User: How does a nanobody grip a site that mixes greasy aromatic rings with charged arginines and backbone groups that need hydrogen bonds? The target is a TfoX/Sxy family transcriptional regulator of competence genes from Pseudomonadota.

Target: MSVVSARELALDFAERIKTLGAISVSRFFGGAGLVVAGVQFGFVMKGSLYLRVNDKTRPNFEALGAAPFTYAGRTDKVTVATYYEAPCDVVDDPDELGRWANEAHCAALAARQRSRSAKRG

Starting nanobody: QVQLQESGGGLVQAGGSLRLSCAASGTTFSISDYGWYRQAPGKERELVAGIGSIGTGLYADSVKSRFTISRDNAKNTVYLQMNSLKPEDTAVYYCAALDRYSDKPSYWGQGTQVTVSS

Here is the predicted structure of the unmutated complex.
């Protein structure tokens, strides 16, 4: 998938997500990151939306059959379990999309605070 | 066009820490994202961590909570802080950079050896 295609889909999600205010779109590893006030809460890659999770929210994704983001090597898959594909039922429901995106933003904020403490420390 | 130089590898006991650095030189304004990859003997090179242009990190599940990627854009340098190291982390660690128009690593460093003894 081209970066332009990922950007176009990310801009569409940014318009559909109503709970977070202004969402900007940036390049992110051949896809497009979704960012609010300098905090990235998700990204679009290979035609799918991925949302930041934490231990509290991950079970909700798994209950709907969503899988974590994976990077496929030649013989191995590398799992990135801090981001999960947004379930189809969520993506298709504007109220649920907004709610799940808000939870992803909360998870991303919490992770950023830990990272800032570790960087100083 | 771009050269990447890793440093900070070495021998460390299990449970210890190391901090890897990767300095980029050349046409570095073309770089959007960085990654750290590793390759153990007889295995494929695998993603360890990546960092986007605004500092957003991605981590392989095998290293999350133990490793932290960061970048200093003014110095064109990316870091990998590795804590709670395990013998399974033994590998050559490679810095990679993505050109702003690429979806795959465009540039690679020479690698730095990390060896974790039990």

Model: It has to cover the rings while giving the polar groups partners. In the starting model, the binder's CDR loops gather around target F28 and F29, CDR3 reaches target R27, and the framework lies along the target loop around T79. Every binding effect here is predicted from modeled structures; nothing is measured. Numbering is sequential along each chain, not by an antibody scheme.

User: Would L58V, in CDR2, help or hurt the interaction with the target?

Model: Hurt, and badly, in the prediction. Binder L58 nestles against target F28, F29, V80 and Y83, whereas the valine variant has no reliable docking position. Valine is shorter and branches close to the backbone, so it probably cannot reach across this hydrophobic patch.

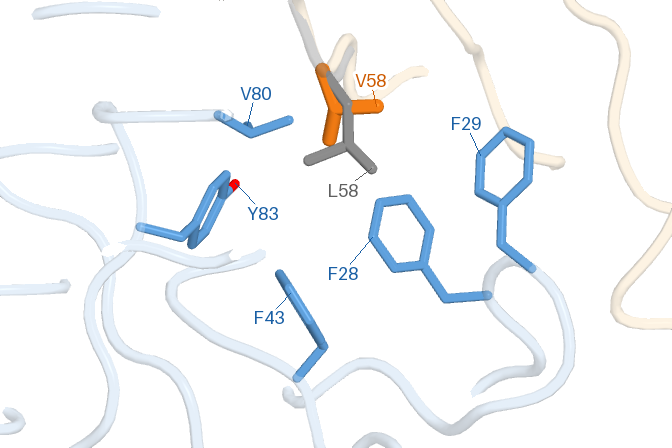
L58V overlaid on the earlier pose, with the old side chain gray, the new one orange, and target F28, F29, F43, V80 and Y83 blue. Only one of the repeated predictions is pictured each time, with dashes for its possible hydrogen bonds; the text follows the consensus of the predictions, so the two can differ.

User: So if I introduce G52S, also in CDR2, does binding go down?

Model: Yes, predicted binding drops sharply. Binder G52 only grazes target F28 and F29, and with serine the complex cannot be modeled with confidence. There may be no room for a side chain, or the loop may need a backbone shape that glycine adopts most easily.

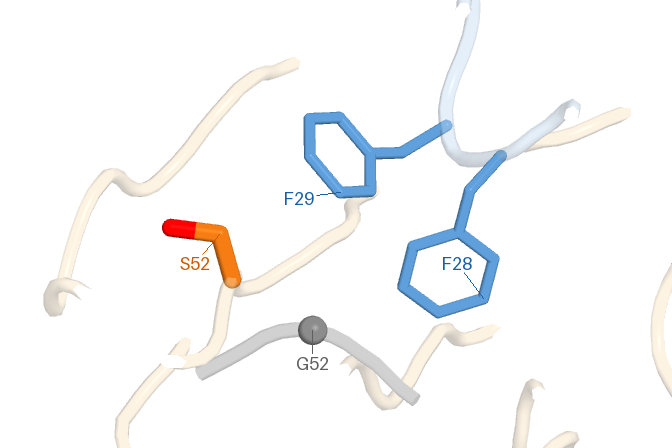
G52S beside target F28 and F29.

User: Could you tell me whether G52N is likely to hurt the interaction?

Model: Yes, it is predicted to hurt a great deal. Glycine's light contact with the target rings again gives way to an uncertain placement. Asparagine is larger than serine, which fits the idea of a cramped position.

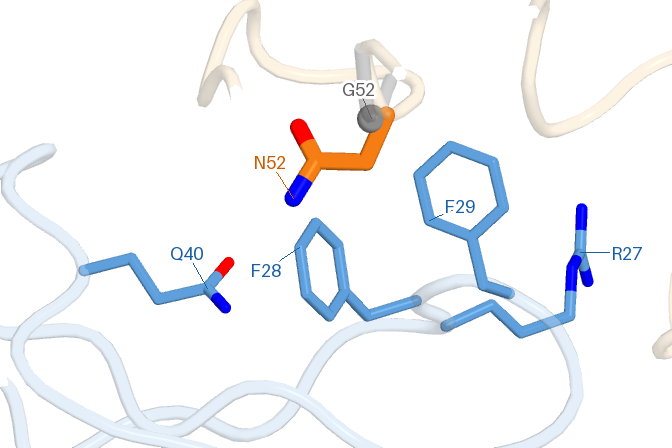
G52N overlaid on the earlier pose, with target R27, F28, F29 and Q40.

User: Assuming the CDR1 variant D33I were built, would it beat the best design so far?

Model: Probably not; it is predicted to fall far short. Binder D33 rests against target F29 and hydrogen bonds to its backbone, while the variant finds no convincing fit. An isoleucine side chain cannot make that bond, which may matter more than its greasiness.

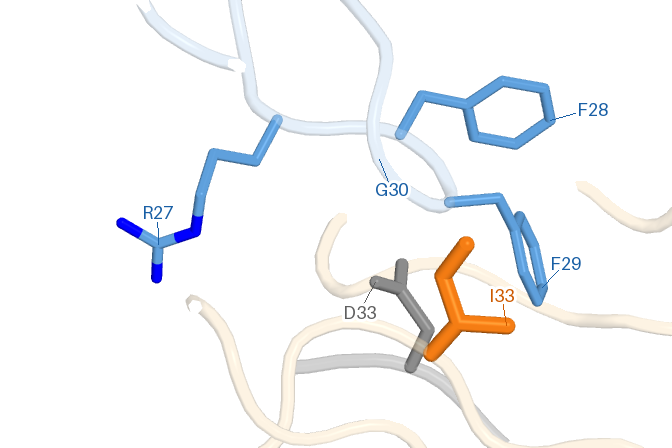
D33I overlaid on the earlier pose, with target R27, F28, F29 and G30.

User: Would T56V, in CDR2, help or hurt?

Model: Hurt, by a wide predicted margin. Binder T56 sits against target F28 and Q40 and hydrogen bonds to Q40; with valine, no dependable complex emerges. Valine has nearly the same shape with a methyl in place of the hydroxyl, so losing that polar group is the likely cause.

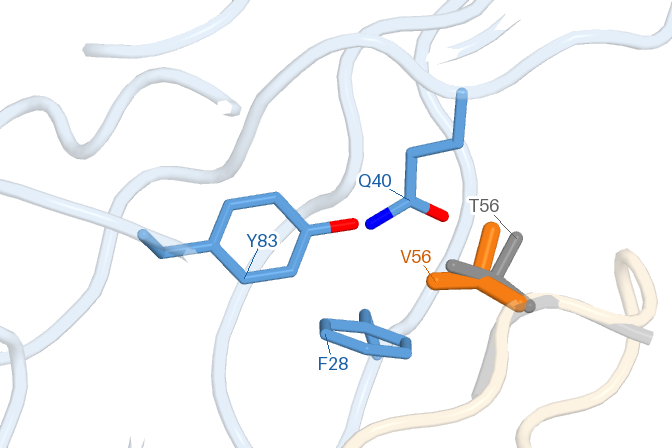
T56V overlaid on the earlier pose, with target F28, Q40 and Y83.

User: If I introduce L98W, in CDR3, does binding go down?

Model: No, predicted binding goes up, and this variant replaces the start as the best design so far. Both leucine and tryptophan lean on target F29. The broad indole ring plausibly covers that phenylalanine more fully.

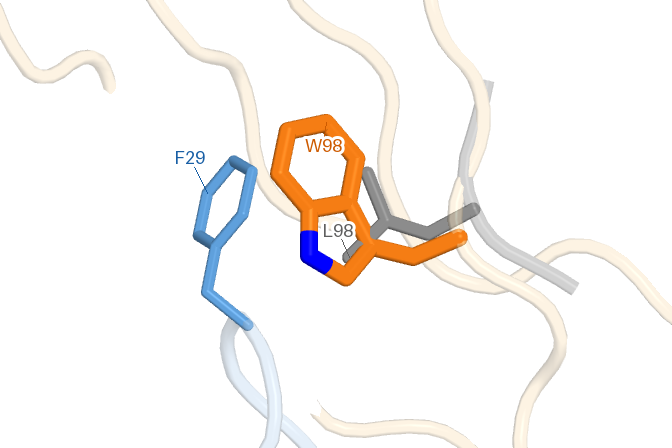
L98W beside target F29.

User: Is adding Y59V+K104E, in CDR2 and CDR3 respectively, likely to hurt?

Model: No, the pair is predicted to help, and both are carried forward with L98W. Binder position 59 only brushes target T79 and V80 before and after, and position 104 has no lasting target contact either way. The contacts do not explain the gain, and neither mutation can be credited alone.

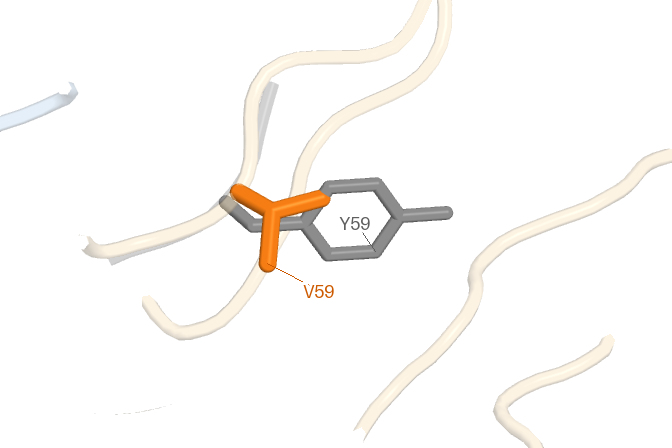
Y59V, with no target residue near enough to draw.

User: Would a variant with Y34S, in CDR1, beat the best design so far?

Model: Probably not; its computed binding is far weaker. Either residue just skims target F29, and neighboring binder D33 even gains contact with target F28, so the contacts leave the loss unexplained. The tyrosine may support the nanobody's own loops.

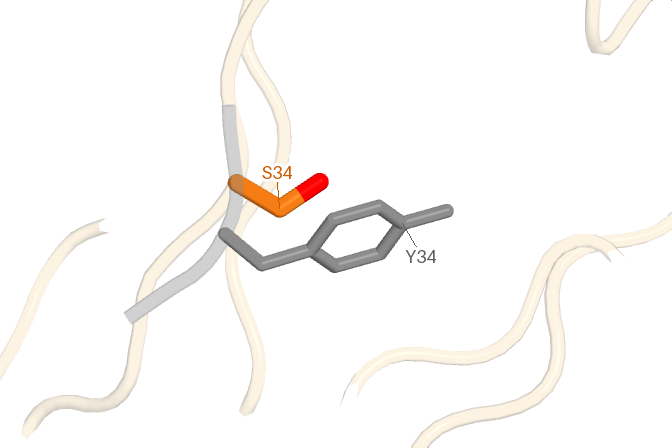
Y34S, with no target residue close enough to show.

User: Would D33V+S102Y, in CDR1 and CDR3, help or hurt?

Model: Hurt severely, according to the prediction. Beforehand, binder D33 bonds to the backbone of target F29, and binder S102 shares a backbone hydrogen bond with target R27; afterward there is no trustworthy pose. The valine echoes D33I, but the bulky tyrosine could also be responsible.

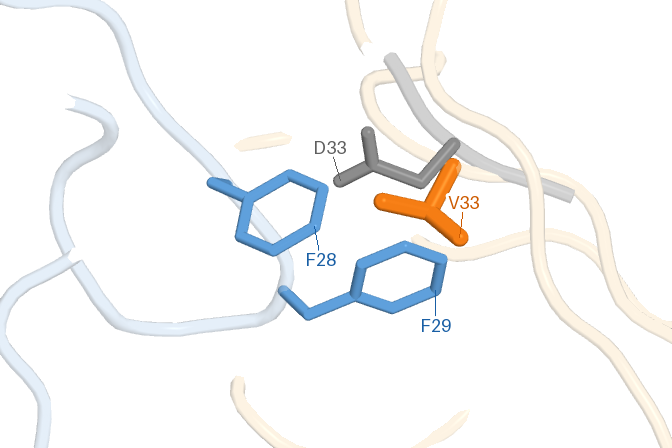
D33V overlaid on the earlier pose, with target F28 and F29.

User: So if I introduce Y101N, in CDR3, does binding go down?

Model: No, it holds about steady in the model, and the mutation is not kept. Binder Y101 hardly reaches target R27, and asparagine makes no consistent target contact. The ring seems to add little to the interface.

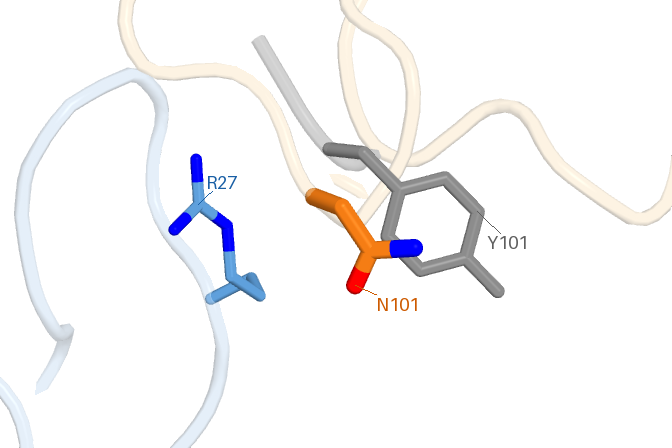
Y101N near target R27.

User: Can you say whether S102N, next along the loop, is likely to hurt?

Model: Yes, a large loss is predicted. Binder residue 102 switches its backbone hydrogen bond from target R27 to target G30. Binder R100 also loses its bond to R27, and binder D103 leaves G30.

In exchange, binder D33 gains a salt bridge with target R27 and contact with target F28, while binder Y101 settles against R27. Asparagine may rearrange the loop unfavorably, though no single lost contact is clearly to blame.

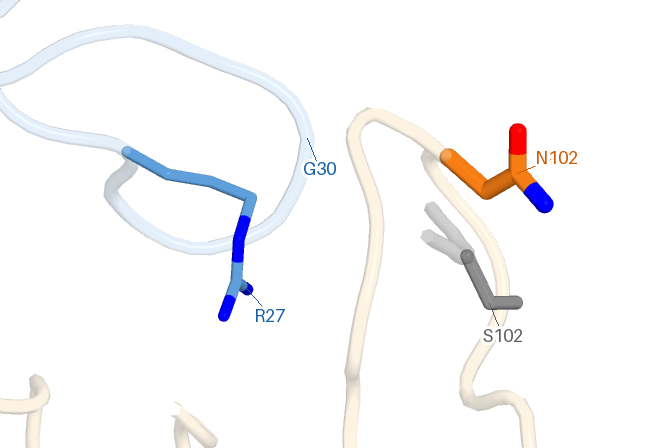
S102N with target R27 and G30.

User: If the CDR3 variant D99T were built, would it outdo the best design so far?

Model: Probably not; it is expected to fall short. Both residues make only glancing contact with target R27, but binder S102 loses its bond to R27 and binder D103 comes away from target G30. The effect looks indirect, perhaps because aspartate helps shape CDR3.

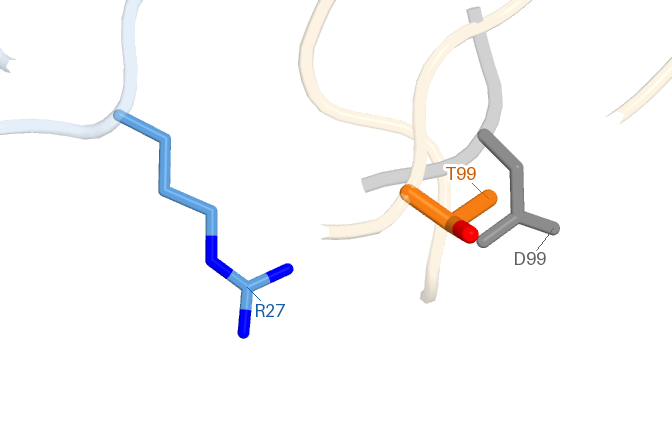
D99T near target R27.

User: Would G57A, in CDR2, help or hurt the interaction?

Model: Help, by the prediction, so it joins the best design so far. Glycine and alanine both just graze target Y83, so no new contact accounts for the gain. Alanine may stiffen the backbone between binder T56 and L58, which both press on the target.

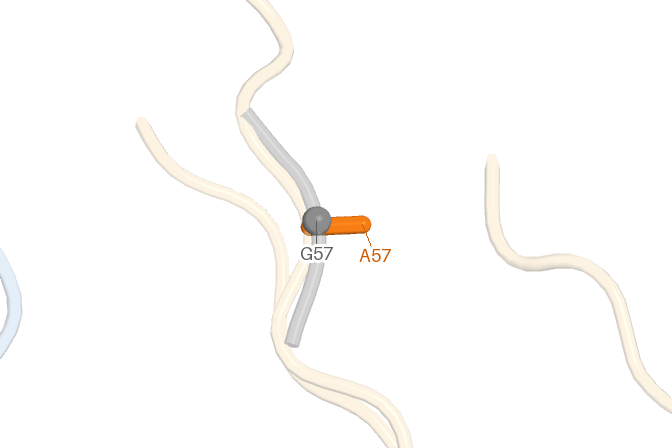
G57A, with no target residue near enough to draw.

User: If I introduce G52F, in the same loop, does binding drop?

Model: Yes, predicted binding falls steeply. Where glycine lightly touches target F28 and F29, phenylalanine leaves the nanobody without a credible placement. Even an aromatic ring beside those rings fares as poorly as the polar side chains, suggesting that space or backbone shape is the constraint.

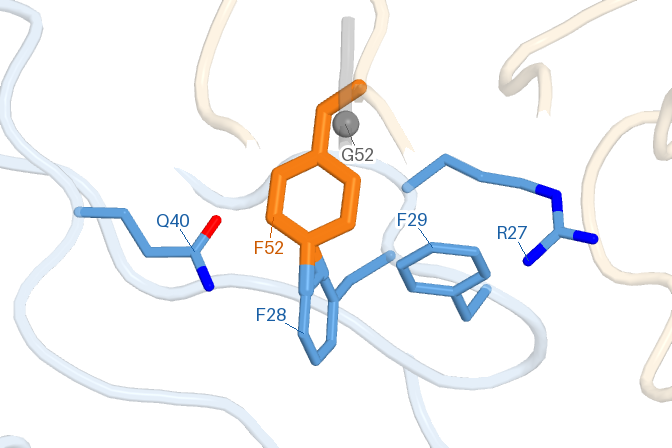
G52F with target R27, F28, F29 and Q40.

User: Is D103S, in CDR3, likely to hurt the interaction?

Model: No, predicted binding stays about level, and binder D103 is retained. The aspartate forms a salt bridge with target R27 and lies against G30, while serine only brushes target F29, G30 and Y71. Binder S102 loses its bond to R27, and binder R100 gains packing there. The salt bridge appears dispensable, perhaps because water competes for these charges.

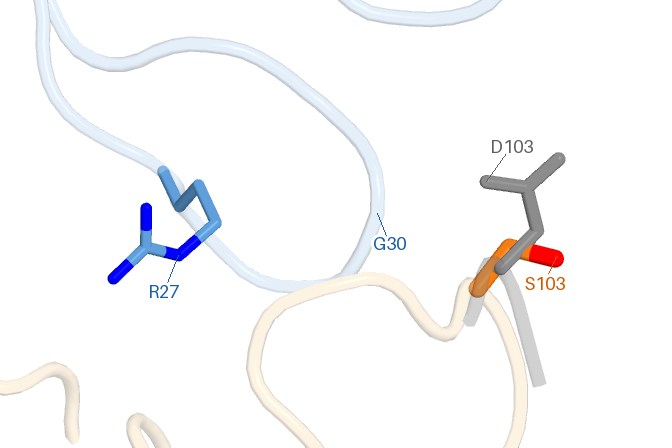
D103S with target R27 and G30.

User: Assuming the D103T variant were built, would it beat the best design so far?

Model: Probably not; they are predicted to be about even, so aspartate stays. Threonine gives up the salt bridge but still lies against target G30 and adds a backbone hydrogen bond with target Y71. Binder R100 and S102 lose their backbone bonds with target R27, while binder Y101 gains a hydrogen bond to it and R100 presses against it, bringing two positive charges close. These changes may roughly cancel.

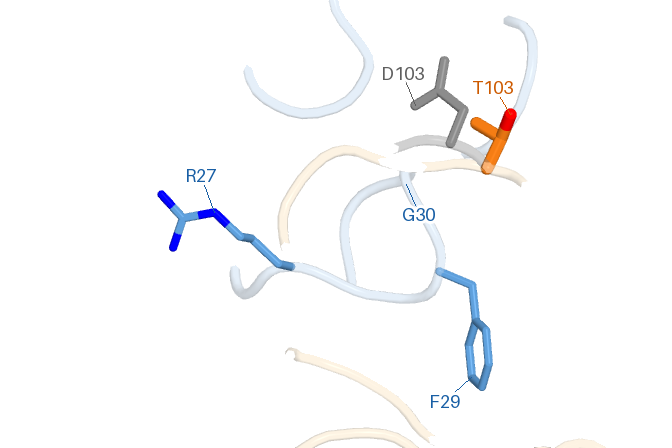
D103T with target R27, F29 and G30.

User: Which design comes out best overall?

Model: The one carrying G57A+Y59V+L98W+K104E. It is predicted to bind far better than the start, and its interface is modeled with confidence.

Final nanobody: QVQLQESGGGLVQAGGSLRLSCAASGTTFSISDYGWYRQAPGKERELVAGIGSIGTALVADSVKSRFTISRDNAKNTVYLQMNSLKPEDTAVYYCAAWDRYSDEPSYWGQGTQVTVSS

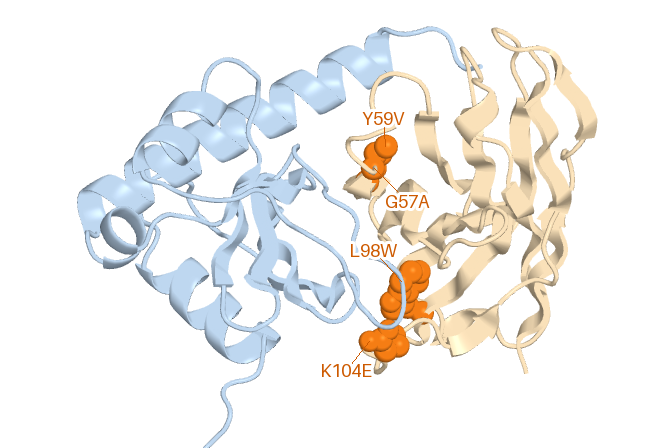
The whole final complex, with the target pale blue, the binder pale orange, and the side chains that differ from the start as orange spheres.

User: What does this target want from a binder?

Model: The predictions favor hydrophobic cover for target F28 and F29: a leucine at binder 58 that also reaches target F43, V80 and Y83, and a broad tryptophan at binder 98. Alongside, they favor polar partners, with binder D33 bonding to the backbone of target F29 and binder T56 to target Q40. The modeled framework adds hydrogen bonds from binder Y37, R45 and D61 to target Y71, D76 and T79, respectively, though no variant tests them.

Light contact does not make a position free to change. In the binder, the predictions prefer glycine at 52, tyrosine at 34, alanine at 57 and aspartate at 99, and support V59 and E104 only as a pair. Near target R27 they favor a small serine at binder 102, while 101 and 103 tolerate the polar replacements tried. They argue against adding a side chain at 52, shortening 58, or trading the hydrogen-bonding groups at 33 and 56 for greasy ones.